Designing an antibody against a bacterial CRM domain

A phenylalanine, the only aromatic residue in the site, sits on a helix among acidic and basic side chains, with loops alongside. This is the surface that an antibody Fv addresses on the target, a CRM domain-containing protein from a Gammaproteobacteria bacterium. All structures here are predicted, and the binding verdicts are computed from them rather than measured.

Target sequence: MHLSNADKKRFRTIGHKLNPVVIIAQKGLTENIRKEIERALTKQEVIKIKLITCSREDKKAMTEFICGKFGAQCIQSIGHMILLYRSSQKAEPRSS

Starting antibody: VH: EVQLQQSGPELVKPGASVKMSCKASGYNFEFYQHNWVKQSHGKSLEWIGRIYLAFDEIFYNQKFKGKATLTVDKSSRTAHMELRSLTSADSALYFCVRGIVSRKYSKPYWGQGTTVTVSS VL: DILLTQSPAILSVSPGERVSFSCRASQSVGKRLHWYQQRTNGSPRLVIKYANELDSGIPSRFSGSGSGTDFTLSINSVESEDIADYYCQQHSIDGTTFGGGTKLEIK

The predicted pose of the binder on its target:
Amino acid sequence: MHLSNADKKRFRTIGHKLNPVVIIAQKGLTENIRKEIERALTKQEVIKIKLITCSREDKKAMTEFICGKFGAQCIQSIGHMILLYRSSQKAEPRSS
Amino acid sequence: EVQLQQSGPELVKPGASVKMSCKASGYNFEFYQHNWVKQSHGKSLEWIGRIYLAFDEIFYNQKFKGKATLTVDKSSRTAHMELRSLTSADSALYFCVRGIVSRKYSKPYWGQGTTVTVSS
Amino acid sequence: DILLTQSPAILSVSPGERVSFSCRASQSVGKRLHWYQQRTNGSPRLVIKYANELDSGIPSRFSGSGSGTDFTLSINSVESEDIADYYCQQHSIDGTTFGGGTKLEIK
């Protein structure tokens, strides 16, 4: 899960073109949002999330929480957007 | 400027119920756990339960199941606790507490407390 | 339920003395043990988080140690502003418990 600075830069370049897979706002991490994040990270190593918060502190706190929950790393945080990375080699399909 | 503003003191009769409120401001209400804590006459602290809206979770301390009911009103960013079948043992100071979601970037915040006095 | 036992119930010391507060858990909580200070008529205030991490704004004379079941809060030179009740607290996915508290008095 540890990325070099060169890898982070490459993934940020890719992420510039991405649309957010979900928008997280006042409702938080609903079950549907959690399912969509997991689905997106299973298919893509880098995803973008729009995270609308009351403060920079709430953004940082929720970003850290999301990264821990999904085993992902935040590689960029600009405005209302965050980029998450998770290696595809780690992920196995979960039973459903 | 995280704030938890709790409702005022309550003087109630045995057998009645009371519902108190905790109005939150200055943070994303649904991102955080909201806990309730009882502080009894002898200063002991007891956790009553928590609501964690991000996971649709409500947890109660077993000792308070049937006594306390926790709810939230998302539109007004207010947490509520109702205590039923009050006795003199329920006379206490009740805190609402915003829990943490990030070890590094969040900290607990305590309301000022609501005093409940059950008079016989 | 995880029981937290604090001892002693009361510590009575002179200014400048070192004091230690004990908290014992009935089963291991790892480092998920926190210490709160509550002054008369105040709400609890976090002092030490995760056994040994000093919260921001707390004087460096406060320190914490321990892991598992045995934990200590220490003040290396007590000042009059430290007069308060001190509580340990653990948290887990199954709930939160507090110790019974230790009162710090100045002689």
């Amino acid at each position: 899960m540890h990325l070099s600075n060169a890898d982070k830069k490459r993934f940020r370049t890719i992420g510039h073109k991405l649309n957010p897979v979900v928008i997280i706002a006042q409702k938080g991490l609903t079950e549907n949002i959690r399912k969509e994040i997991e689905r997106a990270l299973t298919k893509q190593e880098v995803i973008k999330i729009k995270l609308i918060t009351c403060s920079r502190e709430d953004k940082k706190a929720m970003t850290e929480f999301i990264c821990g929950k999904f085993g992902a790393q935040c590689i960029q945080s600009i405005g209302h957007m965050i980029l998450l990375y998770r290696s595809s080699q780690k992920a196995e399909p979960r039973s459903s | 400027e995280v704030q938890l503003q709790q409702s005022g003191p309550e003087l109630v009769k045995p057998g009645a119920s009371v519902k108190m409120s905790c109005k939150a401001s200055g943070y994303n209400f649904e991102f955080y756990q909201h806990n309730w804590v009882k502080q009894s006459h002898g200063k002991s602290l007891e956790w009553i339960g928590r609501i964690y809206l991000a996971f649709d979770e409500i947890f109660y301390n077993q000792k308070f199941k049937g006594k306390a009911t926790l709810t939230v009103d998302k539109s007004s960013r207010t947490a509520h606790m109702e205590l039923r079948s009050l006795t003199s043992a329920d006379s206490a100071l009740y805190f609402c507490v915003r829990g943490i979601v990030s070890r590094k970037y969040s900290k607990p915040y305590w309301g000022q407390g609501t005093t409940v006095t059950v008079s016989s | 339920d995880i029981l937290l036992t604090q001892s002693p119930a009361i510590l009575s010391v002179s200014p400048g003395e070192r004091v230690s507060f004990s908290c014992r858990a009935s089963q291991s909580v790892g480092k998920r043990l926190h210490w709160y200070q509550q002054r008369t008529n105040g709400s609890p205030r976090l002092v030490i988080k995760y056994a040994n991490e000093l919260d921001s704004g707390i004087p460096s004379r406060f320190s914490g140690s321990g892991s598992g079941t045995d934990f200590t809060l220490s003040i290396n030179s007590v000042e009059s502003e430290d007069i308060a009740d001190y509580y340990c607290q653990q948290h887990s996915i199954d709930g939160t418990t507090f110790g019974g508290g230790t009162k710090l008095e100045i002689k």

Numbering runs sequentially along each chain. Each design adds one mutation to the running best, initially the starting antibody.

Is heavy-chain alanine 54 to glycine predicted to be affinity-enhancing, affinity-reducing or neutral?

Result: Affinity-reducing, as modelled. In CDR-H2, Ala54 rests against target Leu29 and hydrogen-bonds through its backbone to target Arg34. The glycine design has no reliable placement. Losing the methyl group probably removes a small contact and loosens the loop.

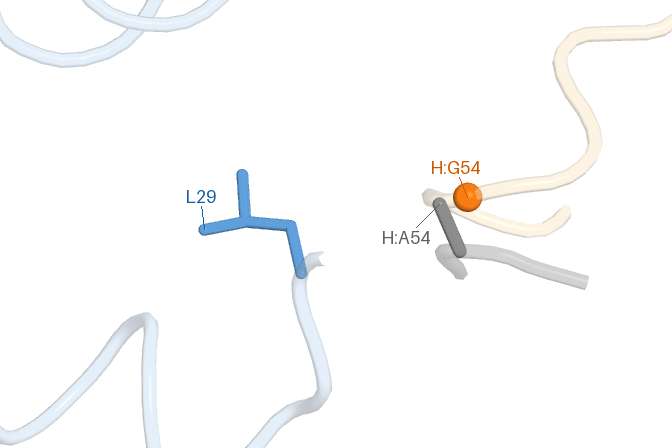
Heavy-chain alanine 54 to glycine near target Leu29, with the old side chain gray, the new orange and the target blue. Dashes in these pictures mark polar contacts in a single prediction; a bond that most other predictions lack is treated as absent in the text.

What verdict would you give heavy-chain valine 101 to asparagine for predicted binding?

Result: Unfavourable; predicted binding goes down. Val101 in CDR-H3 lies against Ala61 on the target helix, and the variant cannot be docked with confidence. A polar amide is probably a poor partner for that methyl group.

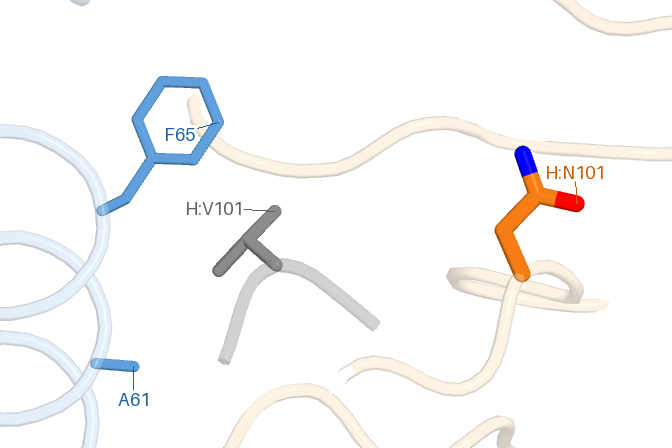
Heavy-chain valine 101 to asparagine, overlaid on the earlier pose, with target Ala61 and Phe65.

Plainly put, does heavy-chain phenylalanine 31 to valine help or harm predicted binding?

Result: It harms predicted binding. The CDR-H1 ring reaches target Ile24, Gly28, Leu51, Thr53 and Met62, linking strand, loop and helix. With valine the pose is uncertain. Valine is hydrophobic too, but seems too short to span this patch.

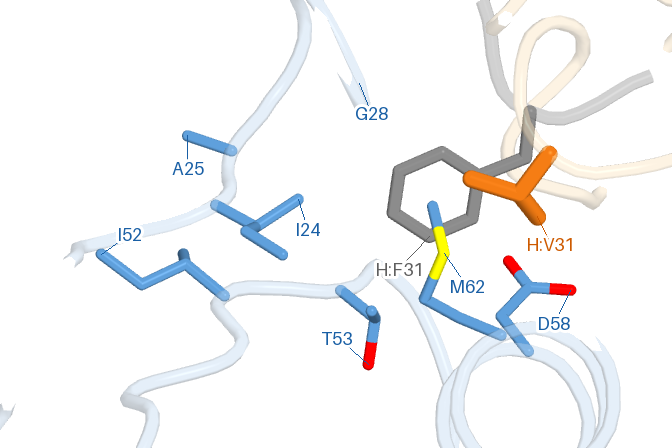
Heavy-chain phenylalanine 31 to valine, with target Ile24, Gly28, Thr53 and Met62.

Does heavy-chain phenylalanine 55 to aspartate make the modelled association less stable?

Result: No, the modelled association becomes more stable, and this design is the new running best. Phe55 in CDR-H2 lies against target Arg34, Phe65 and Lys69. Aspartate still touches Phe65 and forms a salt bridge with Lys69, while heavy-chain Asp56 gains one with Arg34. Although some CDR-H1 and CDR-H3 contacts lapse, these charged surroundings seem to suit a polar residue better than a ring.

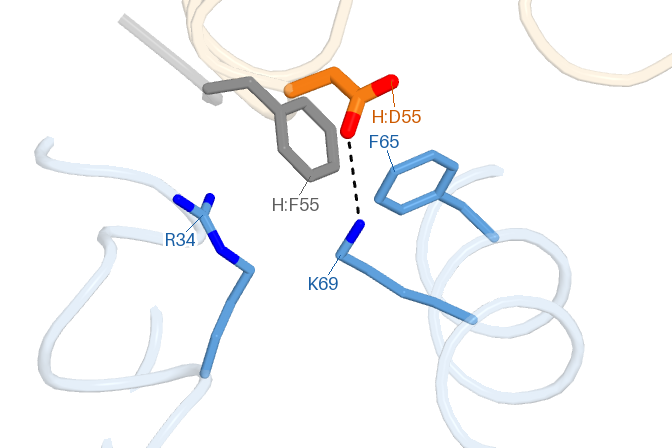
Heavy-chain phenylalanine 55 to aspartate, with target Arg34, Phe65 and Lys69.

How would you classify heavy-chain glutamate 30 to asparagine for predicted affinity?

Result: Predicted to enhance affinity, so it is carried forward. This CDR-H1 position stays against target Lys27, but its hydrogen bond moves from the backbone of target Gly28 to that of Gln26. Heavy-chain Phe31 and Ala54 regain contact with target Gly28 and Leu29 respectively, though Asp55 leaves target Phe65 and Lys69. The shorter, neutral amide may let the antibody settle against this loop.

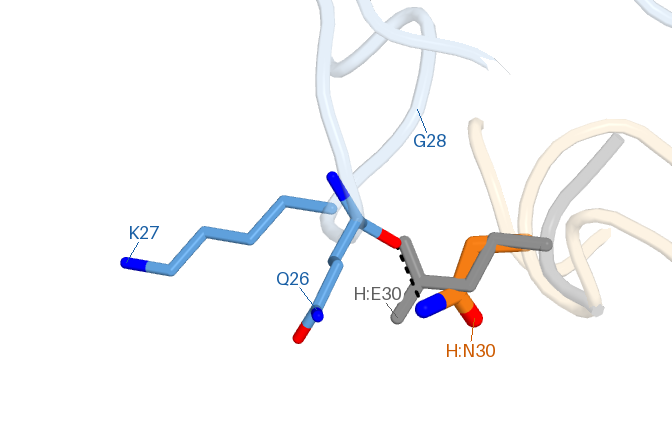
Heavy-chain glutamate 30 to asparagine, with target Gln26, Lys27 and Gly28.

What is your verdict on heavy-chain tyrosine 27 to alanine for predicted binding?

Result: Very unfavourable; predicted binding falls sharply. Tyr27 only grazes target Cys54 and Asp58, yet the alanine design has no dependable pose. Such light contact does not explain the loss; the ring may instead support the shape of CDR-H1.

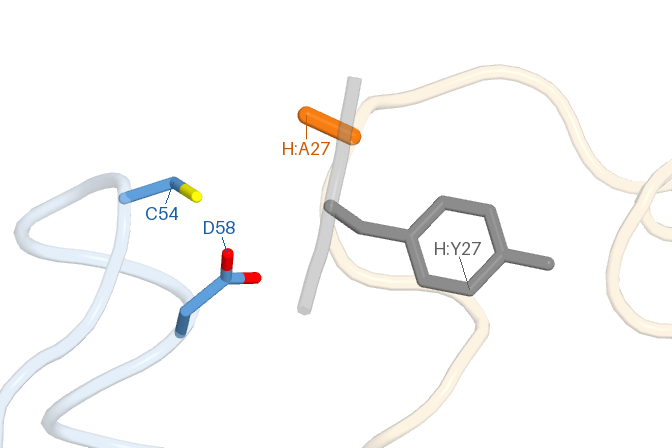
Heavy-chain tyrosine 27 to alanine, with target Cys54 and Asp58.

Does heavy-chain glutamine 33 to tyrosine help or harm binding in the model?

Result: It helps in the model and joins the running best. Gln33, just past Tyr32 in CDR-H1, makes no consistent target contact, whereas tyrosine reaches target Phe65, plausibly a favourable meeting of rings. Heavy-chain Ala54 also gains target Gly28 and Thr30, and Asp55 hydrogen-bonds to the backbone of target Glu31.

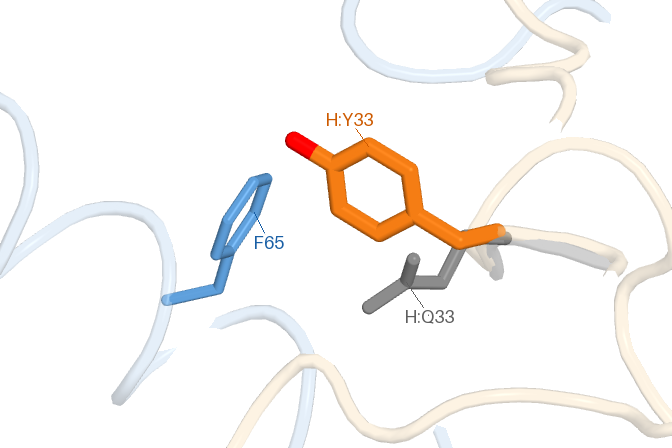
Heavy-chain glutamine 33 to tyrosine, with target Phe65.

Is the association expected to be less stable with heavy-chain tyrosine 32 to serine?

Result: Yes, it is expected to be much less stable. Tyr32 in CDR-H1 both leans on target Asp58 and hydrogen-bonds to it, while the serine design cannot be placed reliably. Serine retains a hydroxyl but presumably lacks the reach and packing surface of the ring.

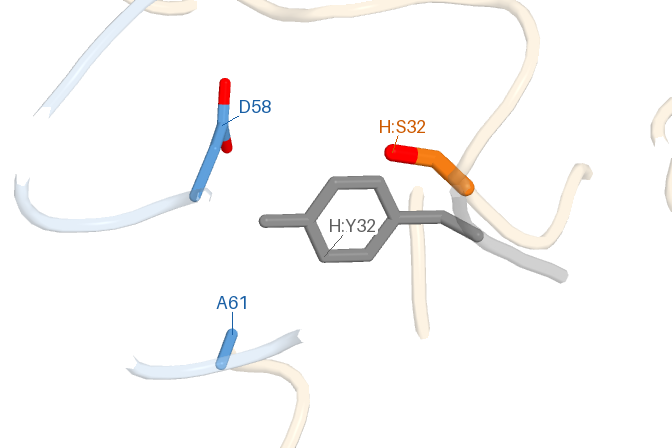
Heavy-chain tyrosine 32 to serine, overlaid on the earlier pose, with target Asp58 and Ala61.

Would you class heavy-chain tyrosine 105 to histidine as enhancing, reducing or neutral for predicted affinity?

Result: Strongly affinity-reducing in the prediction. Tyr105 in CDR-H3 lies along the target helix over Lys60, Ala61 and Glu64. Histidine keeps only Glu64, adding a hydrogen bond to it from the backbone, and contacts shift elsewhere. The smaller, more polar ring probably covers too little of the helix.

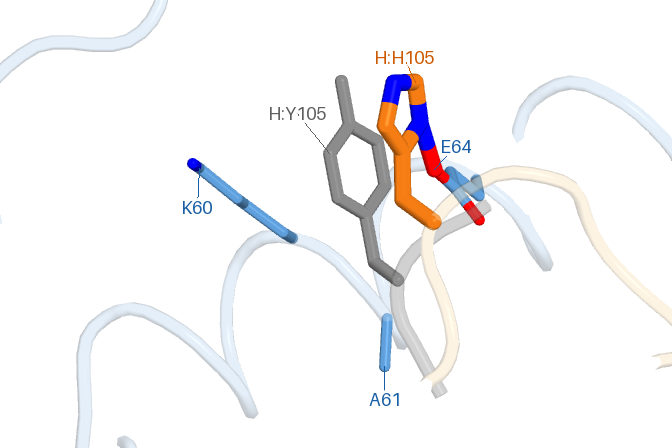
Heavy-chain tyrosine 105 to histidine, with target Lys60, Ala61 and Glu64.

What verdict does heavy-chain tyrosine 105 to aspartate earn for modelled binding?

Result: Unfavourable; modelled binding drops steeply. Aspartate touches target Lys60 but gives up Ala61 and brings its negative charge near Glu64. Heavy-chain Ala54 also loses target Gly28 and Leu29. Repulsion may contribute, but histidine's result suggests that lost coverage is the shared problem.

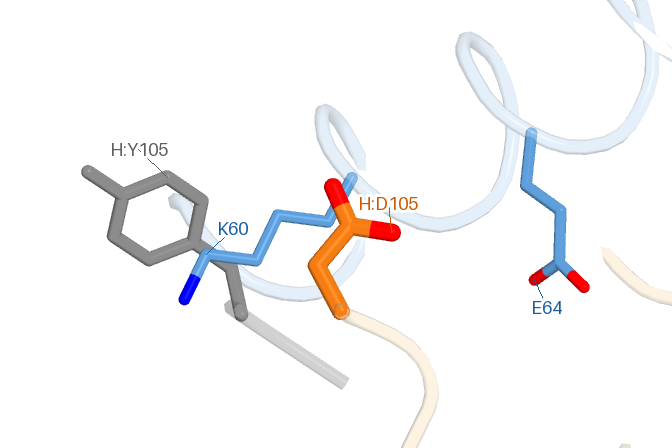
Heavy-chain tyrosine 105 to aspartate, with the earlier binder overlaid on the new pose, beside target Lys60 and Glu64.

In plain terms, is heavy-chain tyrosine 32 to arginine predicted to help or harm?

Result: It is predicted to harm binding greatly. Arginine could in principle pair with target Asp58, tyrosine's partner, but no convincing complex emerges. Opposite charge apparently cannot replace a rigid ring that positions a hydrogen bond.

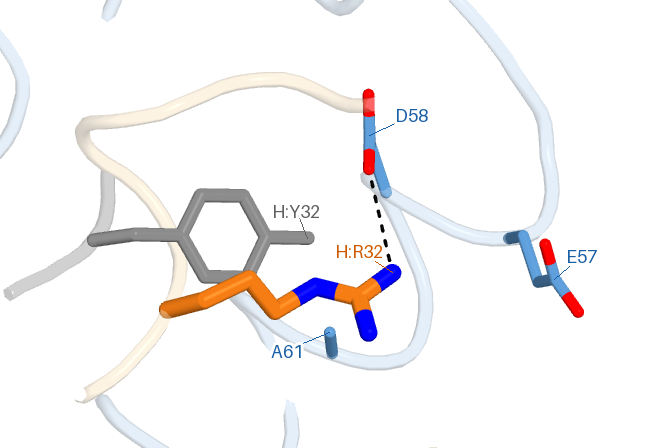
Heavy-chain tyrosine 32 to arginine, with target Glu57, Asp58 and Ala61.

Does heavy-chain aspartate 55 to lysine make the computed association less stable?

Result: No, computed stability is about the same, and the running best keeps aspartate. By now Asp55 touches target Thr30 and Glu31, hydrogen-bonds to the Glu31 backbone and forms a salt bridge with Arg34. Lysine forfeits these and sits near the like charges of target Arg34 and Lys69. The contacts do not explain this tolerance; perhaps the earlier gain owed more to removing phenylalanine than to adding a negative charge.

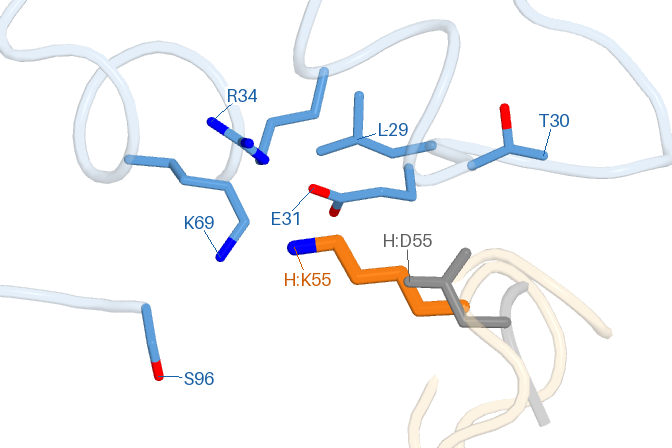
Heavy-chain aspartate 55 to lysine, with target Thr30, Glu31, Arg34 and Lys69.

For predicted affinity, is heavy-chain tyrosine 32 to lysine enhancing, reducing or neutral?

Result: Predicted affinity is greatly reduced. Tyrosine's packing and hydrogen bond with target Asp58 give way to an uncertain pose. Serine, arginine and lysine can all donate hydrogen bonds, so the missing ring is the likely common cause.

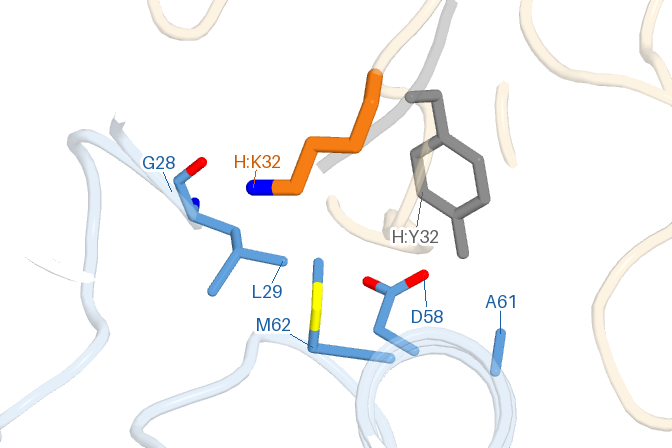
Heavy-chain tyrosine 32 to lysine, overlaid on the earlier pose, with target Asp58, Ala61 and Met62.

How would you judge heavy-chain alanine 54 to arginine for predicted binding?

Result: Unfavourable; predicted binding declines. Ala54 nestles against target Gly28, Leu29 and Thr30, whereas arginine finds no lasting contact. Heavy-chain Asp55 loses its hydrogen bond and salt bridge, and Asp56 ends up near the like charge of target Glu31. The long side chain probably displaces CDR-H2.

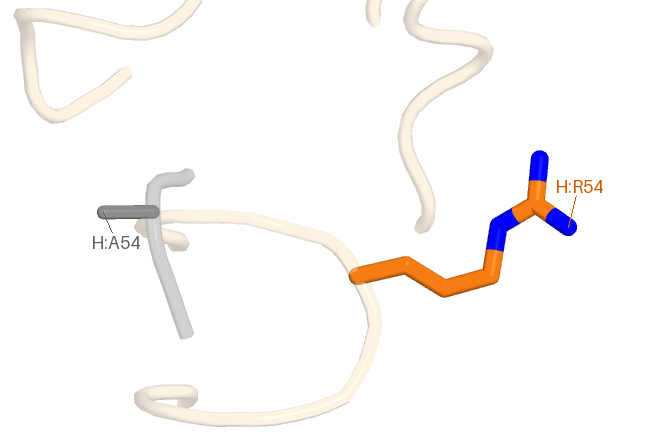
Heavy-chain alanine 54 to arginine, with the earlier binder overlaid on the new pose and no target residue close enough to draw.

Does heavy-chain alanine 54 to leucine help or harm expected binding?

Result: It harms expected binding badly. Alanine's fit against the target's Gly28 to Thr30 loop is replaced by no trustworthy pose. Considered with glycine and arginine, leucine suggests a space that suits a methyl group and little more.

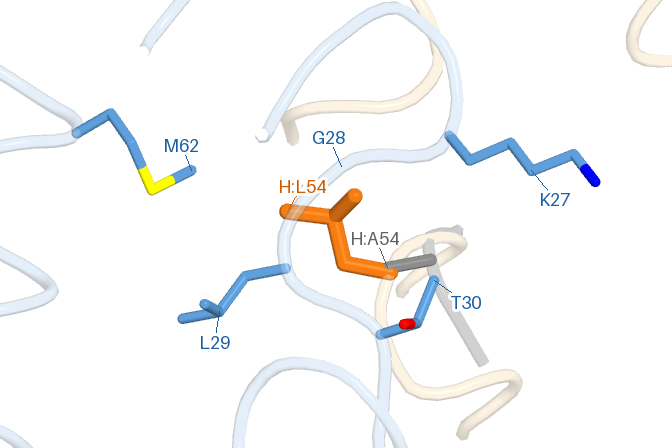
Heavy-chain alanine 54 to leucine, overlaid on the earlier pose, with target Gly28, Leu29 and Thr30.

Does light-chain isoleucine 93 to glutamate make the predicted association less stable?

Result: No, the predicted association becomes more stable, and this design becomes the running best. Neither side chain at this CDR-L3 position touches the target consistently, so contacts do not account for the gain. Any effect is presumably indirect.

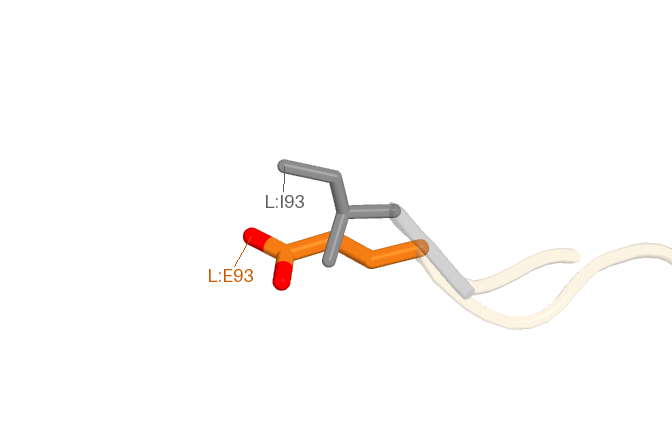
Light-chain isoleucine 93 to glutamate, with no target residue close enough to draw.

On this running best, how would you classify heavy-chain phenylalanine 31 to valine for predicted affinity?

Result: Strongly affinity-reducing, as computed. Phe31 now contacts target Ile24, Gly28, Thr53, Asp58 and Met62, and valine again leaves the placement in doubt. The intervening improvements apparently cannot compensate for the ring's reach.

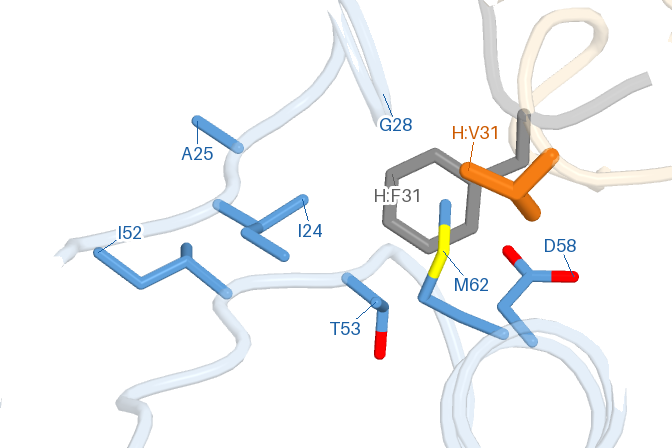
Heavy-chain phenylalanine 31 to valine in the updated design, with target Ile24, Gly28, Thr53, Asp58 and Met62.

The best design overall combines heavy-chain glutamate 30 to asparagine, glutamine 33 to tyrosine and phenylalanine 55 to aspartate with light-chain isoleucine 93 to glutamate. It is predicted to bind far better than the start, with a confidently modelled interface.

Final antibody: VH: EVQLQQSGPELVKPGASVKMSCKASGYNFNFYYHNWVKQSHGKSLEWIGRIYLADDEIFYNQKFKGKATLTVDKSSRTAHMELRSLTSADSALYFCVRGIVSRKYSKPYWGQGTTVTVSS VL: DILLTQSPAILSVSPGERVSFSCRASQSVGKRLHWYQQRTNGSPRLVIKYANELDSGIPSRFSGSGSGTDFTLSINSVESEDIADYYCQQHSEDGTTFGGGTKLEIK

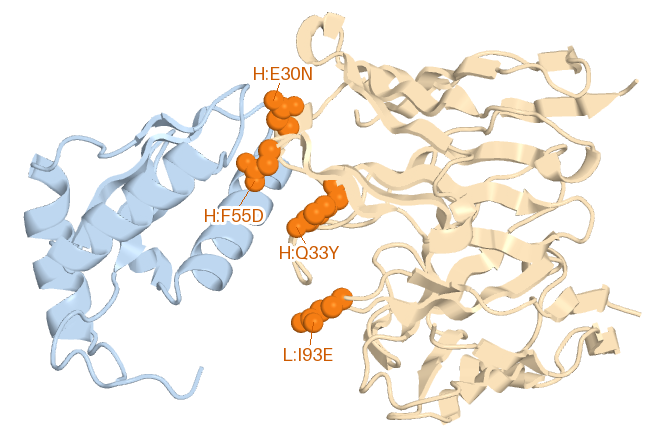
The final complex, with the target pale blue, the antibody pale orange and the side chains that differ from the start as orange spheres.

The predictions favour an interface carried by the heavy chain. In CDR-H1 they favour phenylalanine at 31 for the patch around target Ile24 and Met62, tyrosine at 32 for target Asp58, and a neutral amide at 30 for the target Gln26 backbone. Heavy-chain Asn28, never varied, hydrogen-bonds to target Cys54 and Asp58. Tyrosine is also preferred at heavy-chain 27 and 33, although neither makes a steady target contact in the final model.

In CDR-H2, the predictions favour alanine at 54 against the target loop and a polar residue at 55, where either charge is tolerated. In CDR-H3, they favour hydrophobic valine at 101 against target Ala61 and Phe65, and tyrosine at 105 along the helix. Heavy-chain residues 102 to 104 hydrogen-bond to target Glu64, and Arg98 pairs with target Glu57, though none is tested by mutation. Glutamate at light-chain 93 is favoured for reasons that remain unclear.

The predictions argue against shrinking the aromatics at heavy-chain 27, 31, 32 and 105, trading a ring for charge at 32 or 105, making 101 polar, and giving 54 anything larger or smaller than a methyl group.